Designing a minibinder against a RelE/ParE family toxin

A phenylalanine stands out on one helix of the target, a type II toxin-antitoxin system RelE/ParE family toxin from Pseudomonadota. Alanines lie to one side of its ring, and on the other a row of acidic side chains leads toward a histidine and a strand.

Target sequence: MPRVDLTHDADDDLEKIFDHLARFDAKNAAAKVREIHRELSVLAQSPMIGRPLSGDIRELLIGKRPHGYTARYRYTRGGIVLILSIRSQRQG

Starting binder, 86 residues: MADLVPSFVAKDGVLSLRLVRYYVDENGNAVRRRVDVTLNIKGLSKEQIKSLIVGAFTFQYNKLMEEGPPDEDEIEEIADSIVEAL

Computed backbone of the complex, before any changes:
Amino acid sequence: MPRVDLTHDADDDLEKIFDHLARFDAKNAAAKVREIHRELSVLAQSPMIGRPLSGDIRELLIGKRPHGYTARYRYTRGGIVLILSIRSQRQG
Amino acid sequence: MADLVPSFVAKDGVLSLRLVRYYVDENGNAVRRRVDVTLNIKGLSKEQIKSLIVGAFTFQYNKLMEEGPPDEDEIEEIADSIVEAL
């Protein structure tokens, strides 16, 4: 079963999302990060559900506009999913 | 909730690890707590690297959770995941 790991860049993106939301609602900020992390974990079982972008890079949509996020990840033969970035679907 | 979020970068024989917890504290504040670990992995086997990761995260675990014993199964799963990605 593929495993899902974050790069430091993706971790930085989560921190920015958390910090932004926490200015408005601390409970929502924590809940949203949990939701994002949970949605990324789906890639362990279904790594091909993201749309292909370039090479081994794929894009997963998390949630719905305007409050959703886009995760870019690398998946290669060998079962490794590496989360490269997480961006707001709105201009962040 | 088991809400520990690991991340890593491996470059030039150095493995830089983070383990992060997101929560709301007793005062209602949004909190992000992170531990950082840097390991020299040049020339080490995956088995040796896993052992170092497990040891480092076990030692740091209480900084994230404040109380209770380390969750050895969770730490081992995280370590396996990182090593497999190397």
């Amino acid at each position: 079963m593929p495993r899902v790991d974050l790069t430091h860049d993706a971790d930085d993106d989560l921190e920015k999302i958390f910090d932004h939301l926490a200015r408005f609602d601390a409970k929502n900020a924590a809940a949203k990060v949990r939701e994002i992390h949970r949605e990324l974990s789906v890639l362990a079982q279904s790594p091909m559900i993201g749309r292909p972008l370039s090479g081994d890079i794929r894009e997963l949509l998390i949630g719905k506009r305007p409050h959703g996020y886009t995760a870019r990840y690398r998946y290669t033969r060998g079962g490794i999913v590496l989360i490269l970035s997480i961006r707001s679907q709105r201009q962040g | 909730m088991a809400d520990l979020v690991p991340s890593f970068v491996a470059k030039d024989g150095v493995l830089s690890l983070r383990l992060v917890r997101y929560y709301v504290d007793e005062n209602g504040n949004a909190v992000r707590r992170r531990v950082d670990v840097t390991l020299n992995i040049k020339g080490l086997s995956k088995e040796q690297i896993k052992s170092l990761i497990v040891g480092a995260f076990t030692f740091q675990y209480n900084k994230l959770m404040e109380e209770g014993p380390p969750d050895e199964d969770e730490i081992e799963e995280i370590a396996d995941s990182i090593v497999e990605a190397l």

All structures and binding outcomes described here come from computation, not measurement.

At the start, the binder's first strand pairs with the backbone of target Leu6. Its second and third strands set Tyr22 and Ala30 against target Phe18 and offer Arg18 and Arg32 to the acidic row, while its second helix meets target Arg3 and Asp5. Each design is compared with its parent, the best sequence so far, and only one that outscores the parent passes its mutations on.

The first design has arginine in place of Ser7, methionine in place of Tyr23 and valine in place of Ala30, and it scores far below the parent. In the parent, binder Ser7 nestles against target Leu6, His8 and Asp11, and binder Ala30 against target Phe18 and Ala26, while Tyr23 is peripheral. The variant cannot be placed reliably on the target, so crowding at the two small positions is only an inference.

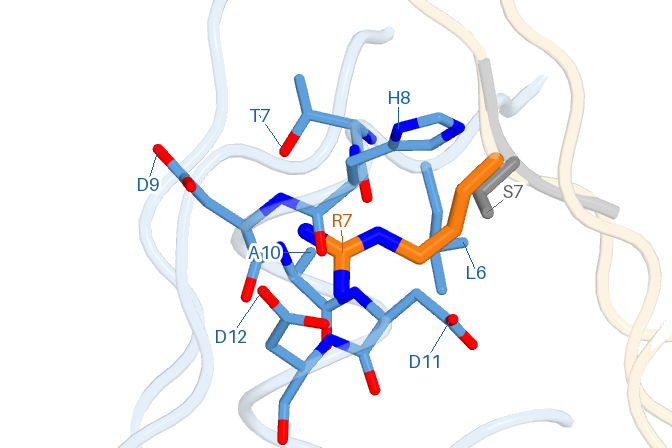
Arginine (orange) in place of Ser7 (gray), overlaid on the parent's pose, with target residues including Leu6, His8 and Asp11 in blue. Only one of the repeated predictions is pictured each time, with dashes for its possible hydrogen bonds; some don't hold up in repeat predictions, and the text doesn't count them.

With glutamate in place of Met1 and valine in place of Thr38, the binder is predicted to bind more tightly. Neither original residue has a lasting target contact, nor does Val38 on the third strand. Glu1, in the terminal loop, just grazes target Arg34. Their opposite charges may help, but so faint a contact explains little. This design becomes the parent.

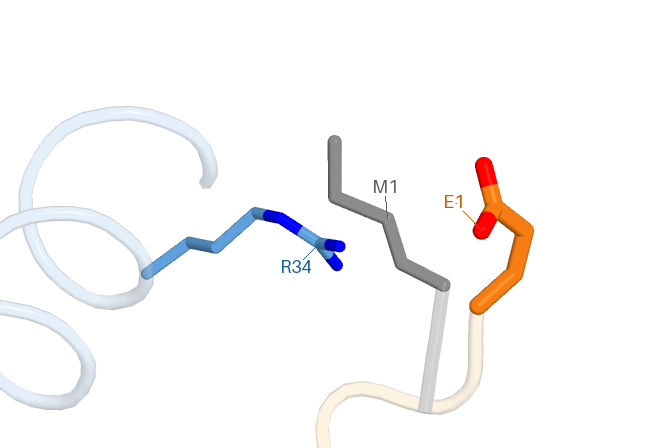
Glutamate in place of Met1, with target Arg34.

Proline in place of Ala2, together with threonine in place of Ser81, is predicted to be deleterious. Loop position 2 stays off the target. On the second helix, Thr81 keeps serine's hydrogen bond to target Asp5 and exchanges packing against target Arg3 for a backbone hydrogen bond. These contacts do not account for the decline.

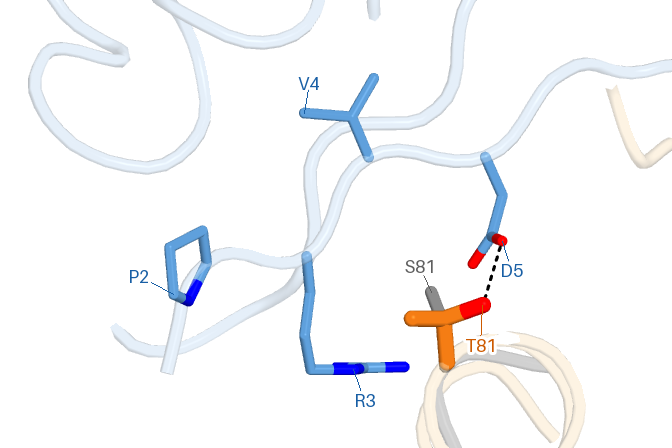
Threonine in place of Ser81, near target Arg3 and Asp5.

A design with glycine in place of Tyr22 and lysine in place of Ser81 is predicted to bind much more weakly. No trustworthy complex emerges. Glycine removes the ring that covered target Phe18 and Val33, and lysine brings a positive charge to a position beside target Arg3. Either could be responsible.

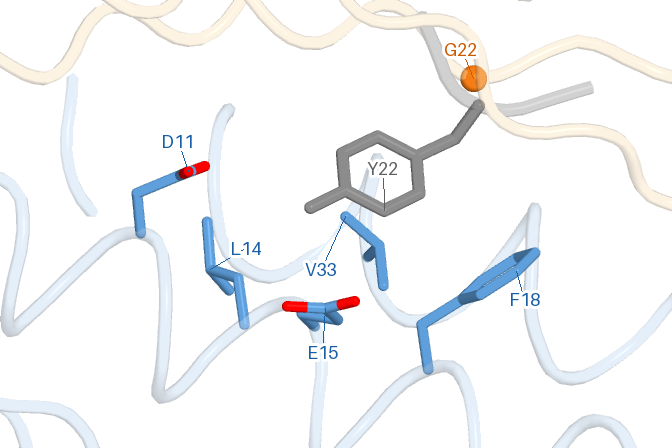
Glycine in place of Tyr22, overlaid on the parent's pose near target Leu14, Phe18 and Val33.

Histidine in place of Phe8 and lysine in place of Arg18 together score far below the parent. His8 on the binder's first strand preserves the contact with target Asp5 and the backbone bond to target Leu6. Arg18 formed salt bridges with both Asp11 and Asp12 of the target, whereas Lys18 reaches only Asp12. Arginine's broad guanidinium group may be needed to span the pair, though the two mutations are not tested separately.

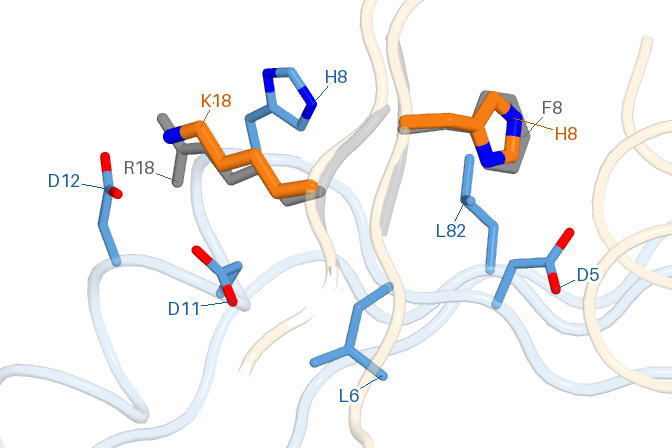
Histidine in place of Phe8 and lysine in place of Arg18, with target Asp5, Leu6, Asp11 and Asp12.

Threonine in place of Phe8, paired with asparagine in place of Ile82, is predicted to be strongly deleterious. Position 8 loses its backbone bond to target Leu6, while helix position 82 remains marginal to the interface. Binder Ser7 gains hydrogen bonds to the target backbone, but binder Ser16 and Ser81 lose theirs to target His8 and Asp5, respectively. The pattern suggests that the strand pairing has shifted.

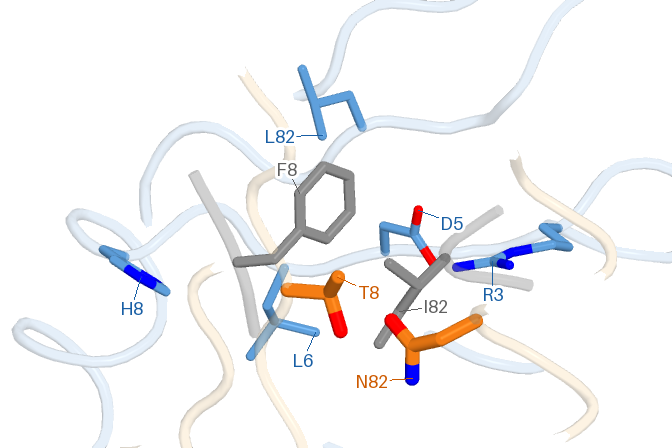
Threonine in place of Phe8 and asparagine in place of Ile82, with target Arg3, Asp5, Leu6 and His8.

The next design, with valine in place of Asp3 and isoleucine in place of Val5, scores above the parent. Both lie on the first strand. Position 3 moves from target Arg34 to His37, and position 5, which touched only that histidine, now also reaches target Leu6 and Leu14. Isoleucine's extra carbon plausibly fills a hydrophobic gap. Elsewhere, binder Arg32 and Arg34 gain salt bridges to target Asp19 and Glu15, respectively. Both mutations are kept.

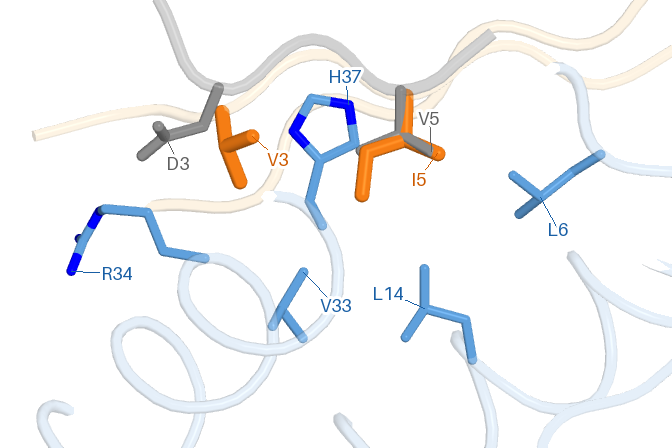
Isoleucine in place of Val5 and valine in place of Asp3, with target Leu6, Leu14, Arg34 and His37.

Putting leucine in place of Arg21, isoleucine in place of Val31 and serine in place of Ala85 gives a design predicted to bind more weakly. Position 85, on the second helix, trades contact with target Ile80 for a hydrogen bond to target Asp5. Position 31 only brushes target Phe18 before and after. Position 21, on the second strand, makes no stable contact in either form, so the interface offers no clear cause.

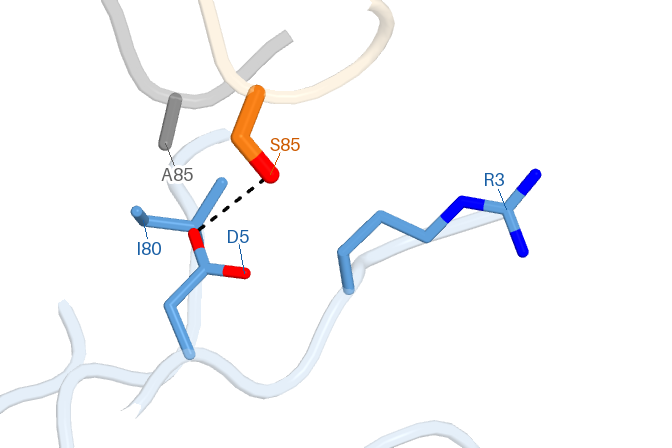
Serine in place of Ala85, with target Arg3, Asp5 and Ile80.

Lysine in place of Phe8, again with isoleucine in place of Val31 and serine in place of Ala85, is predicted to be beneficial. Lys8 retains the backbone bond to target Leu6 and adds a salt bridge to target Asp5, which phenylalanine could only lean against. Ser85 hydrogen-bonds to the same aspartate, as binder Ser81 lets go of it, and rests against target Arg3 and Ile80. Since the preceding design shares two of these mutations, the difference points to gaining Lys8, keeping Arg21, or both. All three mutations pass into the new parent.

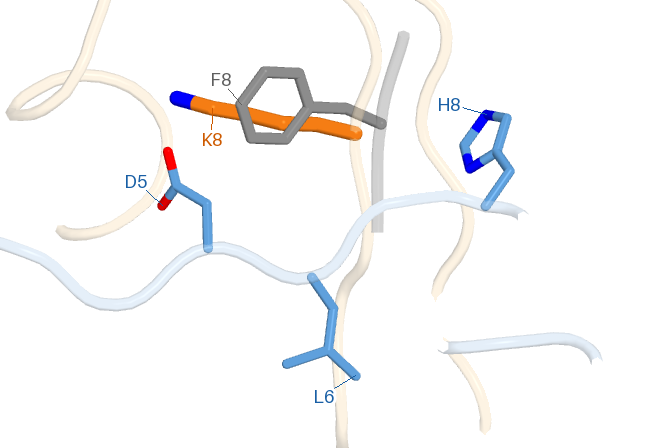
Lysine in place of Phe8, with target Asp5, Leu6 and His8.

With isoleucine in place of Arg32 and valine in place of Glu84, the design scores below the parent. Ile32 still lies against target Glu15 and Phe18, and Val84 on the second helix against target Arg3. However, their salt bridges to target Glu15, Asp19 and Arg3 are gone, which suggests that packing alone serves these charged partners less well.

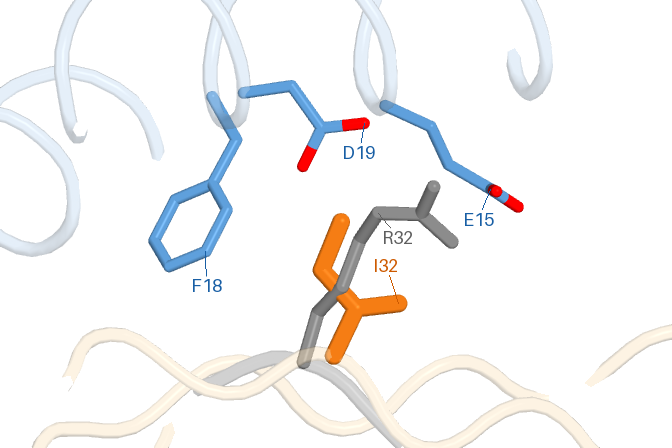
Isoleucine in place of Arg32, with target Glu15, Phe18 and Asp19.

Much weaker binding is predicted for asparagine in place of Leu17, arginine in place of Ala30 and alanine in place of Glu84. The variant's placement is uncertain. In the parent, binder Ala30 fits among target Phe18, Ala22 and Ala26, where arginine probably lacks room. Ala84 cannot form the salt bridge to target Arg3, and a polar residue at 17, hardly an interface position, might unsettle the binder's fold.

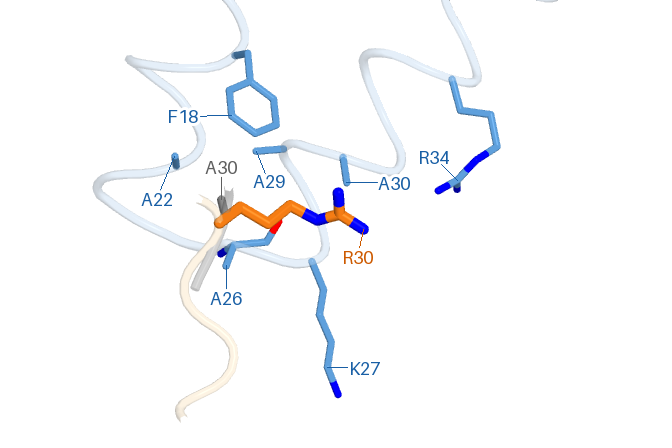
Arginine in place of binder Ala30, overlaid on the parent's pose near target Phe18, Ala22 and Ala26.

Phenylalanine in place of Lys8 and threonine in place of Arg32 are together predicted to be strongly deleterious. Position 8 loses both its salt bridge to target Asp5 and its backbone bond to target Leu6. Thr32 still touches target Phe18 but gives up Glu15 and Asp19. Phe8 made the backbone bond in earlier designs, so the ring itself does not forbid pairing, and losing charge pairs at both ends of the site is a likelier explanation.

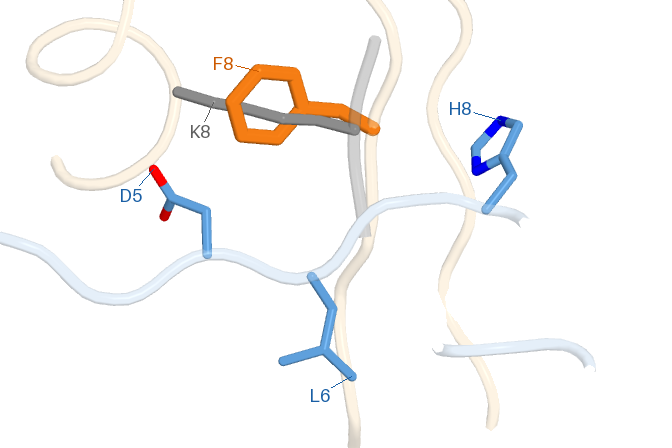
Phenylalanine in place of Lys8, with target Asp5, Leu6 and His8.

A design carrying aspartate in place of Asn29, tyrosine in place of Arg32 and lysine in place of Ser85 scores far below the parent. Without a dependable model of the complex, the reasons are tentative. Tyrosine cannot replace arginine's salt bridges to the acidic helix, and lysine may be repelled by target Arg3, which Ser85 touched. Asn29 only skimmed target Ala26.

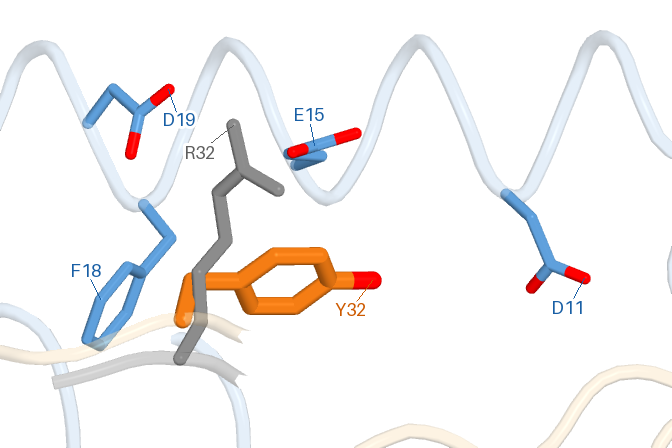
Tyrosine in place of Arg32, with target Glu15, Phe18 and Asp19.

With glutamate in place of Val20 and aspartate in place of Arg34, the binder is predicted to bind far more weakly. No convincing bound arrangement is found. In the parent, binder Val20 lies at the fringe of target Asp11 and Glu15, and binder Arg34 pairs with that glutamate. Two new negative charges facing the acidic row would probably be repelled.

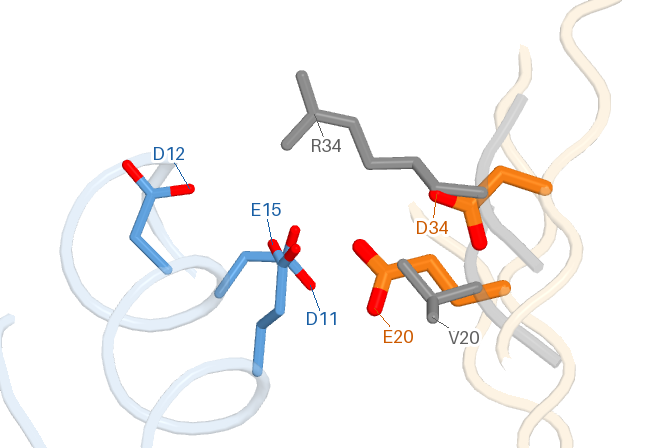
Aspartate in place of binder Arg34 and glutamate in place of Val20, with target Asp11, Asp12 and Glu15.

The combination of arginine in place of Lys8, isoleucine in place of Ala30 and tyrosine in place of Glu84 is predicted to be highly deleterious. Its contacts cannot be assigned with confidence. Arg8 preserves the charge facing target Asp5, so suspicion falls more on the added bulk beside target Phe18 and the missing acid opposite target Arg3.

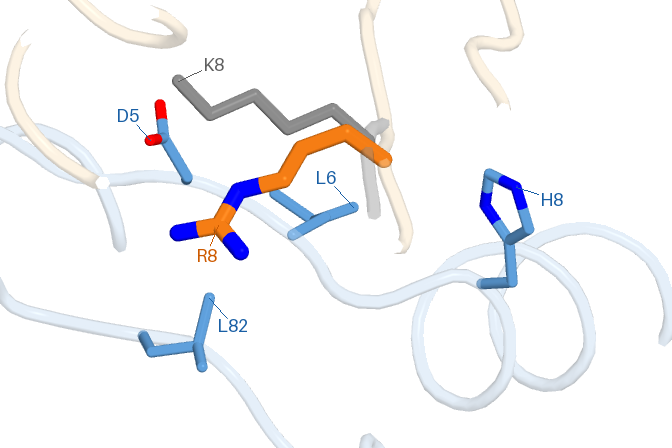
Arginine in place of Lys8, with target Asp5, Leu6, His8 and Leu82.

Proline in place of Asn29, glutamine in place of Arg34 and leucine in place of Glu84 yield a design that scores far below the parent. Gln34 loses the salt bridge to target Glu15, Leu84 touches target Arg3 without pairing with its charge, and binder Arg32 shifts from target Asp19 to Asp11. Poorer charge matching is a likely cause, although Pro29, now off the target, could also distort the third strand.

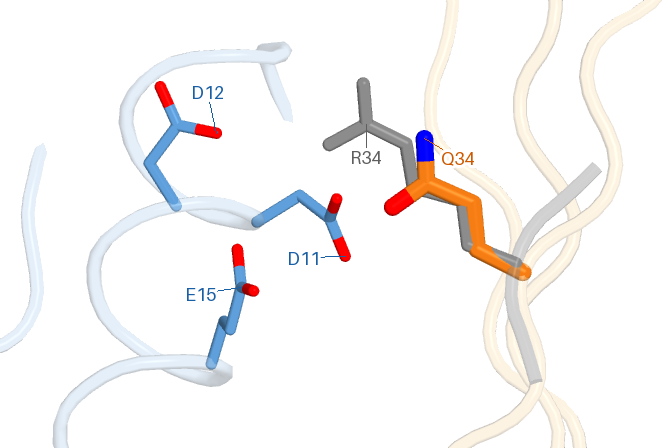
Glutamine in place of binder Arg34, with target Asp11, Asp12 and Glu15.

A binder with asparagine in place of Ile5 and valine in place of Ala30 is predicted to bind much more weakly. It has no well-defined position on the target. Asparagine would put a polar amide where isoleucine met target Leu14 and His37, and valine may overfill the space beside target Phe18.

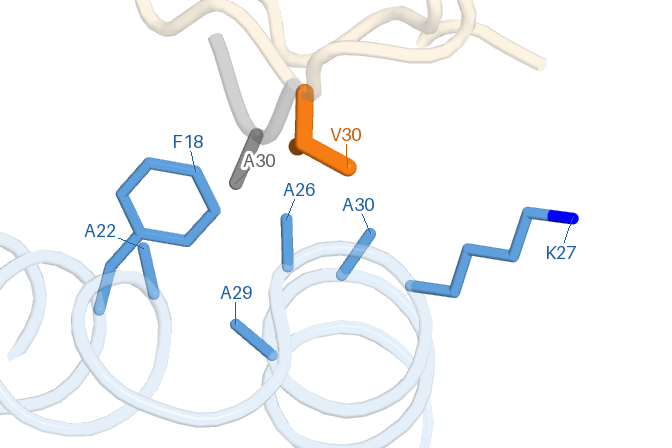
Valine in place of binder Ala30, with target Phe18, Ala22 and Ala26.

Isoleucine in place of Val9, tyrosine in place of Arg18 and leucine in place of Ile31 together score far below the parent. Ile9 loosens the contact with target His8, and position 31 remains peripheral. Tyr18 hydrogen-bonds to target Asp11 but forfeits arginine's salt bridges to target Asp11 and Asp12 and its bond to the backbone of target His8. These are probably the main losses.

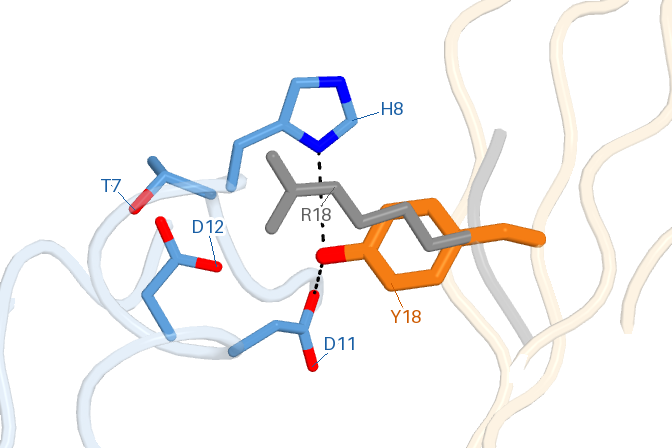
Tyrosine in place of Arg18, with target His8, Asp11 and Asp12.

The best design overall carries Glu1, Val3, Ile5, Lys8, Ile31, Val38 and Ser85, and it is predicted to bind far more tightly than the starting binder, with a confidently modelled interface.

Its sequence: EAVLIPSKVAKDGVLSLRLVRYYVDENGNAIRRRVDVVLNIKGLSKEQIKSLIVGAFTFQYNKLMEEGPPDEDEIEEIADSIVESL

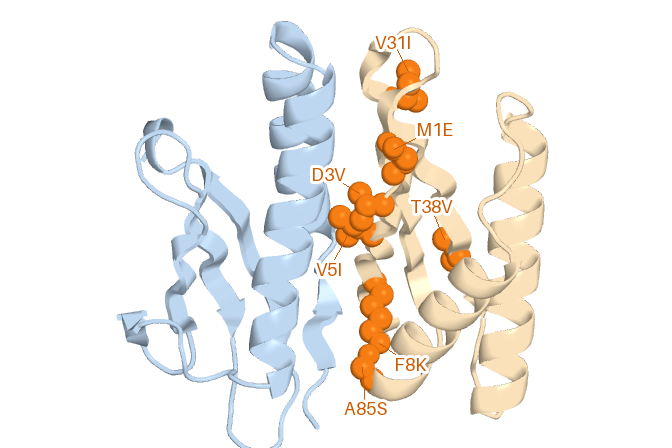
The whole final complex, with the target in pale blue, the binder in pale orange and side chains that differ from the start as orange spheres.

Because every design changes several residues, the lessons for single positions remain inferences. The predictions favor a binder that matches the target's charges, with Arg18 facing target Asp11 and Asp12, Arg32 facing target Glu15 and Asp19, and binder Arg34 also facing Glu15. At the target's strand, they favor backbone pairing with Leu6 through binder position 8, a lysine there and a small hydroxyl side chain at 85 for target Asp5, and glutamate at 84 for target Arg3. Binder Ser7, Val9 and Ser16 hold target His8 between these regions.

For the nonpolar patches, the predictions favor isoleucine at binder position 5 against target Leu14 and His37, and an aromatic ring at 22 with a small alanine at 30 around target Phe18. They disfavor designs that enlarge position 30, remove the ring at 22, make position 5 polar, replace the salt-bridging arginines or Glu84, or point acids at the target's acidic helix.